The target was a DUF504 domain-containing protein from Flavobacteriia. Its site was largely helical and rich in charged side chains, and took in a strand and the C-terminus.

Target sequence: MSEISKVVKTQSVHDSVYDRAELVEKELIPAMKFPVEEVLLTEEERKQRARKIHRATSLGNLEKHKVHIVFEDNNGLKKTSTTIWAQTEKKIVLKGGNSIPVHRIWEVVI

Starting antibody Fv: VH: QVQLQESGPGLVKPSETLSLTCTVSGFSVKRYDLHWVRQAPGKGLEWLGVIYRNGGTYYNTPFTSRLTISVDTSKNQFSLKLSSVTAADTAVYYCAREEYSSLDHWGQGTLVTVSS VL: EIVLTQSPDFQSVTPKEKVTITCRASQSVDSLLHWYQQKPDQSPKLLIKHAKKLESGIPSRFSGSGSGTDFTLTINSLEAEDAATYYCQQSLSEPDTFGQGTKLEIK

The predicted pose of the binder on its target:
């Protein structure tokens, strides 16, 4: 059990995933393939993600606020800067109509 | 060690702007969502608003026209401005850090009295 | 906005007794309900996060339960130092809201 493992576990939400993610334009998302596996291991992390999606959607619709969405397709970690228009049970809908499956979202940074 | 400390004038005249600064240590303001909460004497806690780490803000409904929350990353501080104050704004003001959706660290609070 | 109603507003209790405080939300907050303790002249202190997860450093006599709209904070065998005001807070939907508080005093 290493000190690096402990630090990564306690900091999983703040910046390490965000910093590693490749910035991409949202127009590239339709060509991406998303595995079925959920990226977040704990219920606490999944609840935090759901809360941030809810808040980001509200701010996007009222103030057109852009957020960063950190997600992972089959080729690795990516992020995009856009507005979230809506959320279904399984996906979020971005400005322009593209979507990302929720289970592949690491975090939403408002 | 995570710490937050409010500072600013303890007395503000009616119709003027209340201005407070929260100075933090043990973490970077740009890495966390940051909140202001107040408590009128003898009353309960009232949520004022949040500044998110990517710059989004949300202000509680009664304050949307009067409240500004901002961050100064170079000083590791975040601030509250509340314009056009009245006696109803007399309260202890707290800054707080959010971690995993809850407010895990709070400042000690600072009393601001609105009086002529 | 989501209204949180605590019960009771005030309770005078004897040490060693079990104390139960409830918080009811006007609509579901899932598990995004947190409990704070505020002693006189002090800032609030996080006790329980996500309805039932005990914050580090909080005595095990404190516990939380519930989900959706009905939540409970329990103090199993009250200590004199637990005399304080207790607040619930929801963080699911903006604006964040607090319950009105429950004041516990020692008989």
């Amino acid at each position: 059990m290493s000190e690096i493992s402990k630090v990564v576990k306690t900091q999983s939400v703040h910046d390490s995933v965000y910093d590693r993610a490749e910035l991409v334009e949202k127009e590239l998302i339709p060509a991406m393939k998303f595995p079925v596996e959920e990226v977040l291991l704990t219920e606490e992390e999944r609840k935090q993600r759901a809360r941030k999606i809810h808040r980001a959607t509200s701010l996007g619709n009222l103030e057109k606020h852009k957020v960063h969405i950190v997600f992972e397709d089959n080729n690795g970690l990516k992020k995009t800067s856009t507005t979230i228009w809506a959320q279904t049970e399984k996906k979020i809908v971005l400005k322009g109509g593209n979507s990302i499956p929720v289970h592949r979202i690491w975090e939403v940074v408002i | 060690q995570v710490q937050l400390q409010e500072s600013g004038p303890g007395l503000v005249k009616p119709s003027e702007t209340l201005s407070l600064t929260c100075t933090v240590s043990g973490f970077s303001v740009k890495r966390y969502d940051l909140h202001w909460v107040r408590q009128a004497p003898g009353k309960g806690l009232e949520w004022l608003g949040v500044i998110y780490r990517n710059g989004g803000t949300y202000y509680n409904t009664p304050f949307t026209s009067r409240l500004t929350i901002s961050v100064d990353t170079s000083k590791n501080q975040f601030s509250l401005k509340l314009s056009s104050v009245t006696a109803a704004d007399t309260a202890v003001y707290y800054c707080a850090r959010e971690e995993y959706s809850s407010l895990d660290h709070w400042g000690q609070g600072t009393l601001v009295t609105v009086s002529s | 906005e989501i209204v949180l109603t605590q019960s009771p507003d005030f309770q005078s209790v004897t040490p060693k007794e079990k104390v139960t405080i409830t918080c009811r939300a006007s609509q579901s907050v899932d598990s995004l309900l947190h409990w704070y303790q505020q002693k006189p002249d002090q800032s609030p202190k996080l006790l329980i996060k996500h309805a039932k997860k005990l914050e580090s450093g909080i005595p095990s006599r404190f516990s939380g339960s519930g989900s959706g709209t009905d939540f409970t904070l329990t103090i199993n065998s009250l200590e004199a130092e637990d005399a304080a005001t207790y607040y619930c807070q929801q963080s699911l939907s903006e604006p964040d809201t607090f319950g009105q508080g429950t004041k516990l005093e020692i008989k």

All structures and outcomes described here were computed predictions, not experimental findings. Antibody residues are marked HC (heavy chain) or LC (light chain) and numbered sequentially along each chain; unmarked residues belong to the target. Each step was compared with the working design, the best variant up to that point.

## Step 1: LC Ser91→Phe + LC Leu92→Ile

LC Ser91 hydrogen-bonded through its backbone to Arg51 and Arg55, while LC Leu92 only grazed that helix. The modelled interface was about as good as before, and the starting design stayed. The phenylalanine rested against Arg51 and kept only the Arg55 bond, perhaps an even trade.

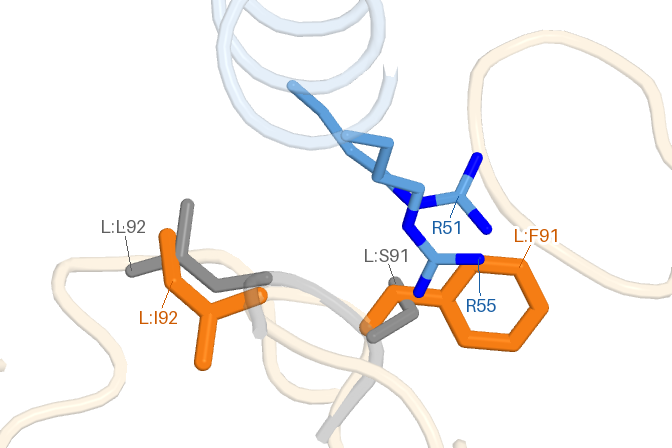
LC Ser91→Phe + LC Leu92→Ile by Arg51 and Arg55, with old side chains gray, new ones orange and target residues blue. Here and below, any dashes link polar atoms that lie close in one sampled model; the description keeps to bonds found in a majority of the models.

## Step 2: HC Gly56→Lys + LC Asp30→Ser

HC Gly56 shared a backbone hydrogen bond with Ile110, and LC Asp30 formed a salt bridge with Lys47. The pair was predicted to boost binding and entered the working design. The new lysine bridged to Glu63 and lay against His65 and Ile110, which probably outweighed the lost Lys47 bridge.

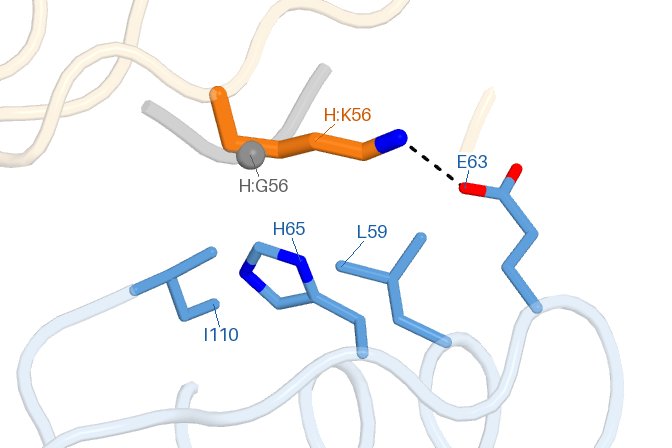
HC Gly56→Lys with Leu59, Glu63, His65 and Ile110.

## Step 3: HC Arg31→Glu + HC Arg53→Thr

HC Arg31 paired with Asp15 and Asp19; HC Arg53 paired with Glu107 and touched Val109. The variant was far inferior by the score and was dropped. It could not be placed reliably, plausibly because two positive charges facing acidic residues were gone, one of them reversed.

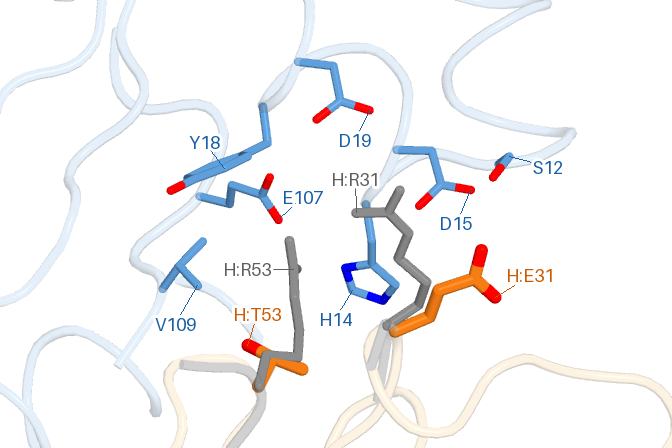
HC Arg31→Glu + HC Arg53→Thr on the earlier pose, near Asp15, Asp19 and Glu107.

## Step 4: HC Lys56→Gln + LC Glu94→Trp

HC Lys56 and LC Glu94 made salt bridges with Glu63 and Arg55, respectively. Replacing them was predicted to destabilize the complex severely, so both stayed. No dependable pose emerged; neutral side chains could make neither bridge, and the tryptophan may also have been too bulky.

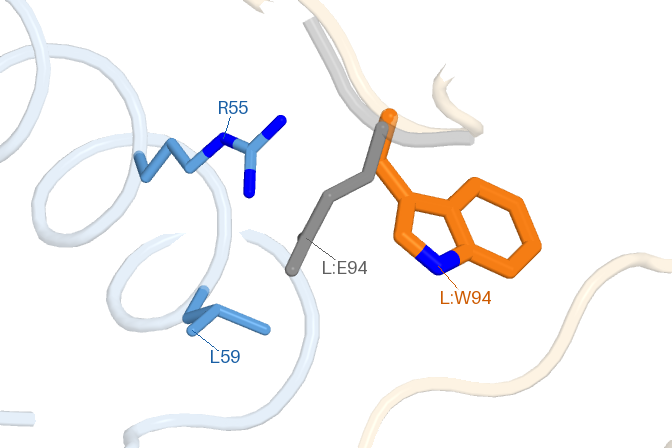
LC Glu94→Trp on the earlier pose, near Arg55 and Leu59.

## Step 5: HC Tyr52→Ile + HC Tyr100→Ala

HC Tyr52 hydrogen-bonded to Arg55 and touched Ile110. HC Tyr100 lay against Glu44 and Glu45, its backbone bonded to Gln48. The modelled interface deteriorated, and the pair was set aside. The antibody sat differently, with the isoleucine on Arg51 and His54 and the alanine hardly in contact, suggesting that one or both rings had helped set the orientation.

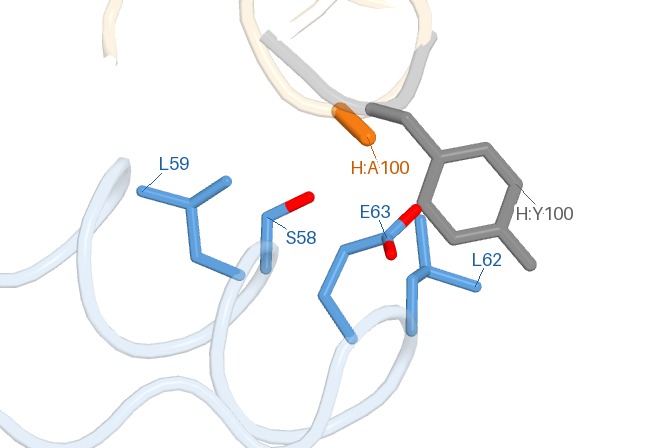
HC Tyr100→Ala near Ser58, Leu59, Leu62 and Glu63, with the old binder laid onto the new pose.

## Step 6: HC Tyr100→His

Here the tyrosine covering Glu44 and Glu45 was replaced alone. Histidine was predicted to diminish binding sharply and was not kept. It touched only Glu44, losing the Gln48 bond, and HC Arg53 left Val109 and sat near the like-charged Lys52. The smaller ring probably covered this helix less well.

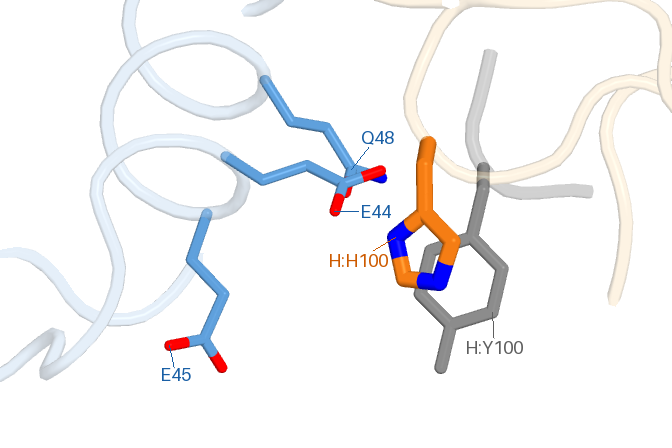
HC Tyr100→His with Glu44, Glu45 and Gln48.

## Step 7: HC Tyr100→Met + LC Ser30→Asp

HC Tyr100 still met Glu44, Glu45 and Gln48, whereas LC Ser30 had no steady partner. Superior by the score, this variant became the working design. Methionine packed against all three residues, HC Ser101 gained a hydrogen bond to Gln48, and LC Lys49 reached Glu44. The restored aspartate found no lasting contact, so the flexible methionine's fit may have mattered, though the two replacements were not separated.

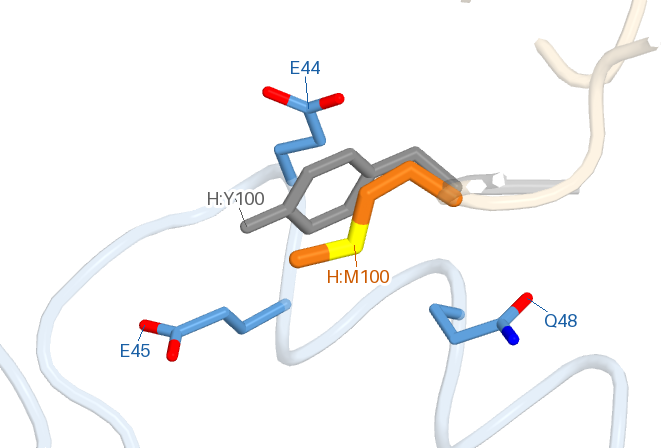
HC Tyr100→Met with Glu44, Glu45 and Gln48.

## Step 8: HC Gly55→Tyr + LC Asp96→Ser

HC Gly55 merely brushed Ile110, while LC Asp96 held Arg55 in a salt bridge. The modelled interface deteriorated badly, and neither replacement was kept. The pose became uncertain, possibly through the lost bridge, a large ring crowding the CDR-H2 loop, or both.

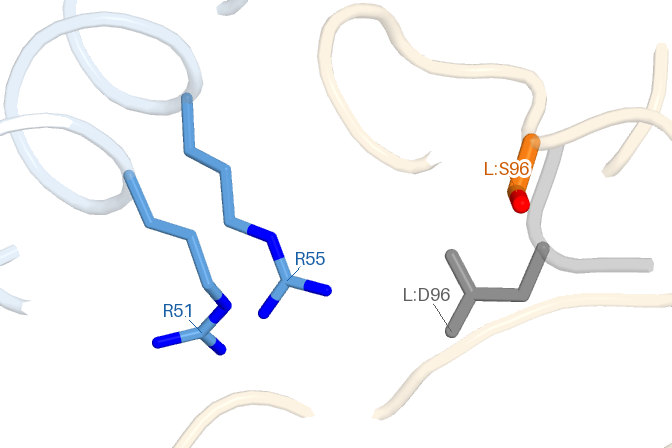
LC Asp96→Ser with Arg51 and Arg55.

## Step 9: HC Ser101→Thr

HC Ser101 bonded to Gln48 through both backbone and hydroxyl, and sat against Arg51. Threonine was predicted to destabilize the complex greatly, and serine stayed. One extra methyl group left no trustworthy pose, which suggested very little room against this helix.

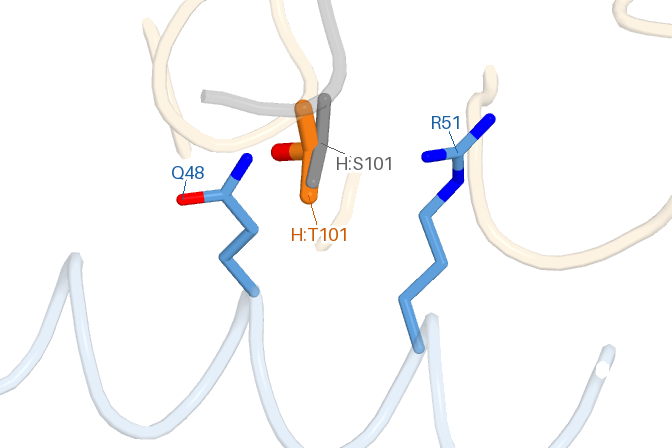
HC Ser101→Thr with Gln48 and Arg51.

## Step 10: HC Arg53→Tyr + HC Ser101→Glu

HC Arg53 engaged His14, Glu107 and Val109, and HC Ser101 lay by Gln48 and Arg51. By the score the pair was far inferior, and it was discarded. No placement was convincing. Tyrosine lacked the charge to pair with Glu107, and glutamate probably overfilled the serine's space.

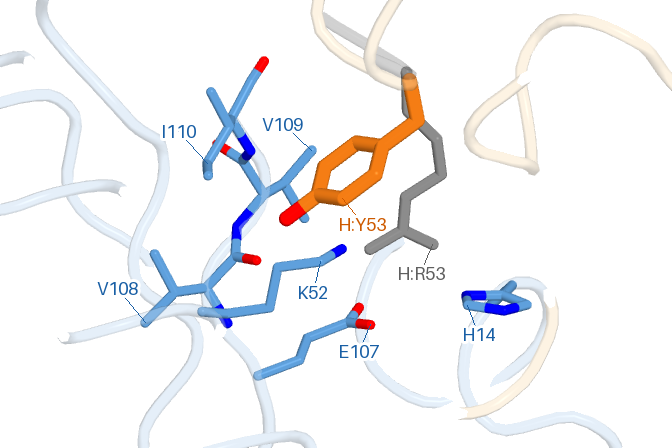
HC Arg53→Tyr on the earlier pose, near His14, Glu107 and Val109.

## Step 11: HC Asn54→Gln + LC Ser91→Glu

HC Asn54 touched Ile110 and shared a backbone bond with it; the LC Ser91 backbone bonded to Arg51 and Arg55. The replacements were predicted to diminish binding and were left out. Glutamine reached His68, Val109 and Ile110, and glutamate bridged to Arg51, while HC Tyr32 lost touch with His14. These contacts did not readily explain the decline.

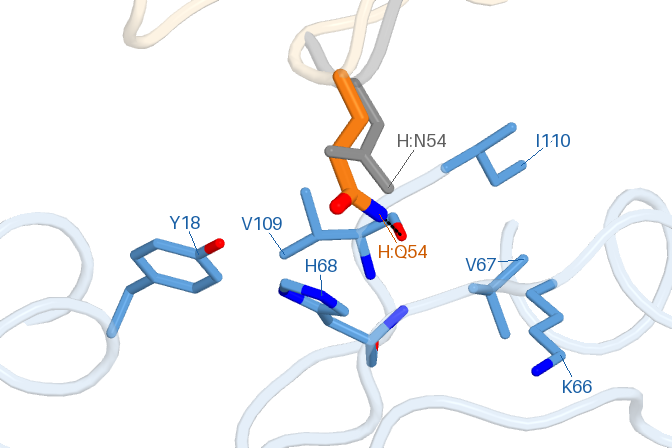
HC Asn54→Gln with His68, Val109 and Ile110.

## Step 12: HC Arg31→Lys + LC Asp96→Ser

HC Arg31 bridged to Asp15 and Asp19, and LC Asp96 to Arg55. A large destabilization of the complex was predicted, and the working design stood. The variant had no reliable pose. Lysine preserved the charge, so suspicion fell on the serine shared with step 8, although it was never tried alone.

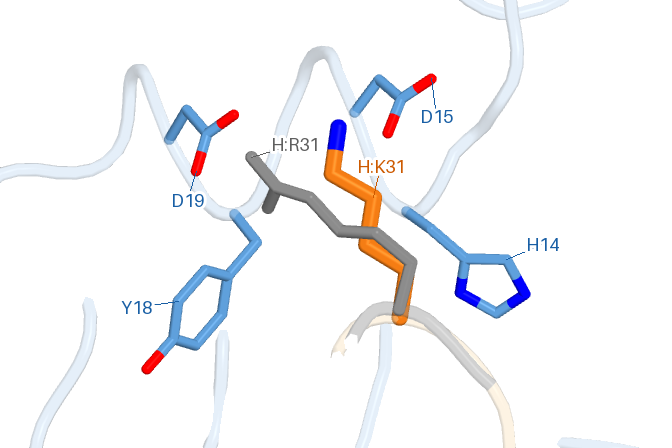
HC Arg31→Lys on the earlier pose, near Asp15 and Asp19.

## Step 13: HC Ser101→Arg + LC Leu92→Trp

HC Ser101 contacted Gln48 and Arg51; LC Leu92 now leaned on His54, its backbone bonded to Arg55. The modelled interface deteriorated steeply, and both replacements were dropped. The pose was unresolved. Both added bulk, and the arginine would probably have brought a like charge up to Arg51.

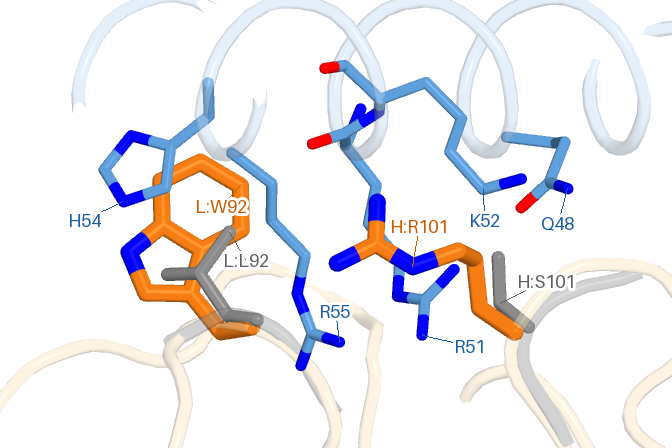
HC Ser101→Arg + LC Leu92→Trp on the earlier pose, near Gln48, Arg51, His54 and Arg55.

## Step 14: HC Tyr52→Asn

HC Tyr52 linked two parts of the site, bonding to Arg55 and resting on Ile110. Asparagine proved far inferior by the score and was not adopted. The antibody could no longer be positioned with confidence; although polar, asparagine was probably too short to stand in for the ring.

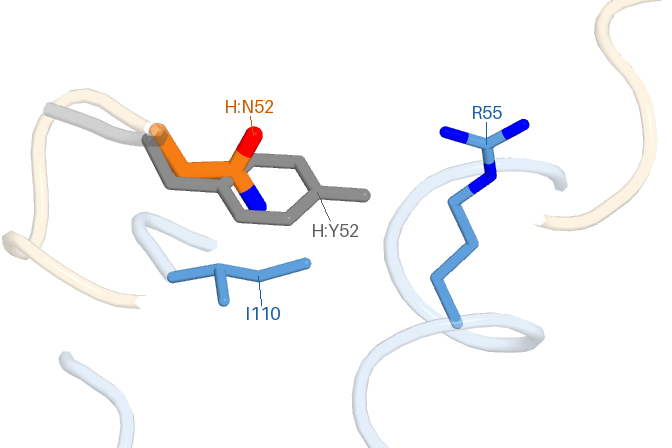
HC Tyr52→Asn on the earlier pose, near Arg55 and Ile110.

## Step 15: HC Asn54→Gly

HC Asn54 lay against Ile110, their backbones hydrogen-bonded. Removing its side chain was predicted to stabilize the complex, and glycine joined the working design. It only skimmed Val109 and Ile110, and HC Tyr32 lost His14, but HC Lys56 took over the backbone bond to Ile110. Glycine's flexibility may have let the loop settle against the C-terminus.

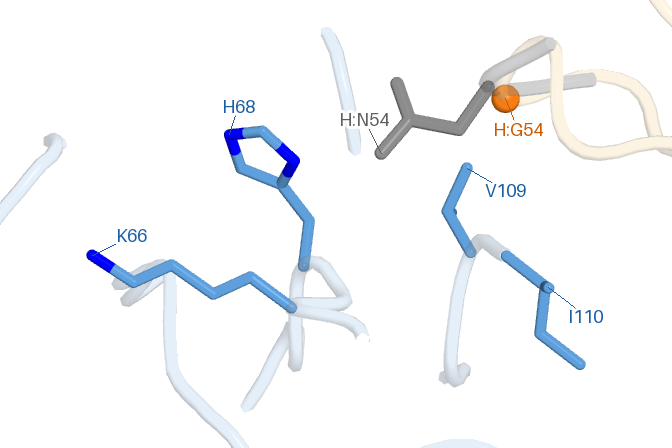
HC Asn54→Gly with Lys66, His68, Val109 and Ile110.

## Step 16: HC Asp33→His + HC Arg53→Thr

HC Asp33 formed a salt bridge with Lys52. HC Arg53 formed one with Glu107, hydrogen-bonded to His14 and touched Val109. The pair was predicted to diminish binding drastically and was rejected. No credible pose remained, plausibly because both charge pairs were removed.

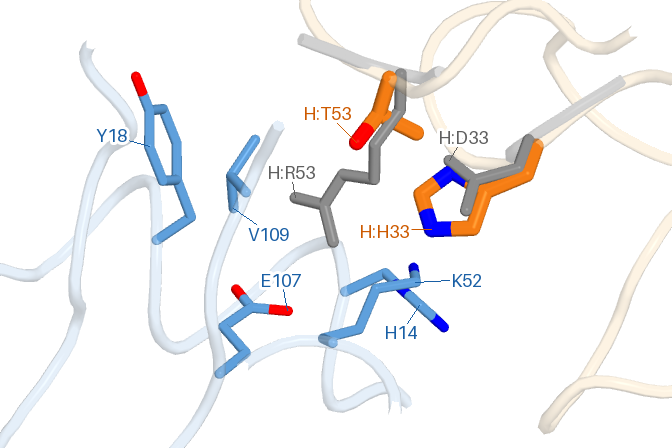
HC Asp33→His + HC Arg53→Thr on the earlier pose, near His14, Lys52 and Glu107.

## Step 17: HC Arg53→Lys + LC Leu92→Ile

HC Arg53 held His14, Glu107 and Val109, while LC Leu92 rested on His54. The variant was inferior by the score and was not carried forward. Lysine kept only the Glu107 bridge, and isoleucine scarcely reached His54. HC Arg31 also lost Asp15, and LC Ser93 its bond to His54. Charge alone seemed unable to replace arginine's broad hydrogen-bonding group, though the isoleucine may have contributed.

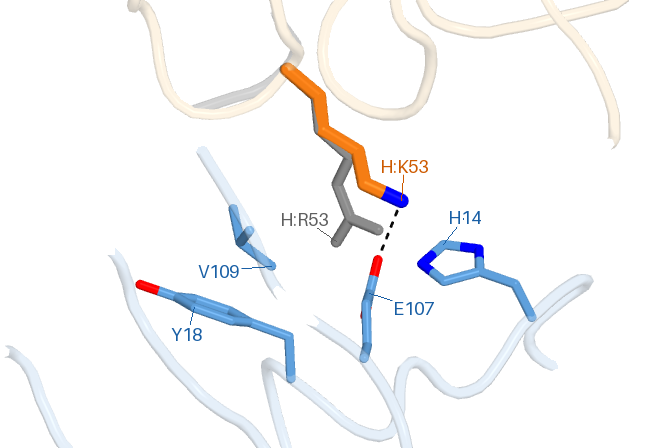
HC Arg53→Lys with His14, Tyr18, Glu107 and Val109.

## The resulting design

The best of the series was the design from step 15, far superior to the start by the score and with a confidently predicted interface. It carried HC Asn54→Gly + HC Gly56→Lys + HC Tyr100→Met, LC Asp30 having been replaced and then restored.

Final sequence: VH: QVQLQESGPGLVKPSETLSLTCTVSGFSVKRYDLHWVRQAPGKGLEWLGVIYRGGKTYYNTPFTSRLTISVDTSKNQFSLKLSSVTAADTAVYYCAREEMSSLDHWGQGTLVTVSS VL: EIVLTQSPDFQSVTPKEKVTITCRASQSVDSLLHWYQQKPDQSPKLLIKHAKKLESGIPSRFSGSGSGTDFTLTINSLEAEDAATYYCQQSLSEPDTFGQGTKLEIK

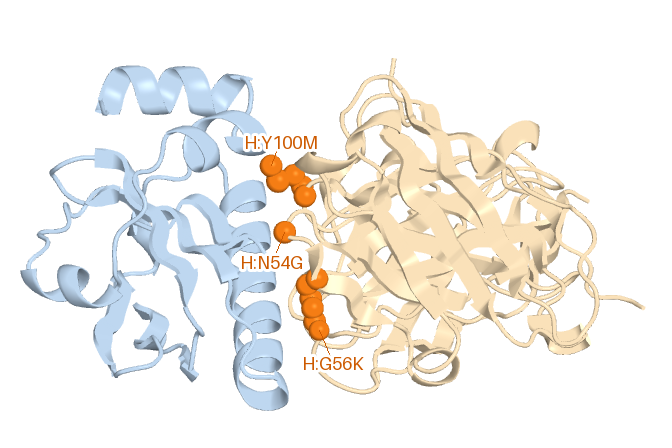
The final complex, with the target pale blue, the antibody pale orange and side chains that differ from the start as orange spheres.

## What the target wanted

The predictions favored matched charges across the site. Acidic HC Glu98, HC Asp33 and LC Asp96 met Arg51, Lys52 and Arg55, respectively, with LC Glu94 also against Arg55. Basic HC Arg31, HC Arg53 and HC Lys56 met Asp15, Glu107 and Glu63.

They also favored particular shapes: tyrosine at HC 52 spanning Arg55 and Ile110, glycine at HC 54 by the C-terminus, methionine at HC 100 along Glu44, Glu45 and Gln48, and a small serine at HC 101. They argued against enlarging that serine, shrinking HC Tyr52 or putting histidine at HC 100, and against combinations that removed or reversed the charges at HC 31, 33, 53 and 56 or LC 94 and 96.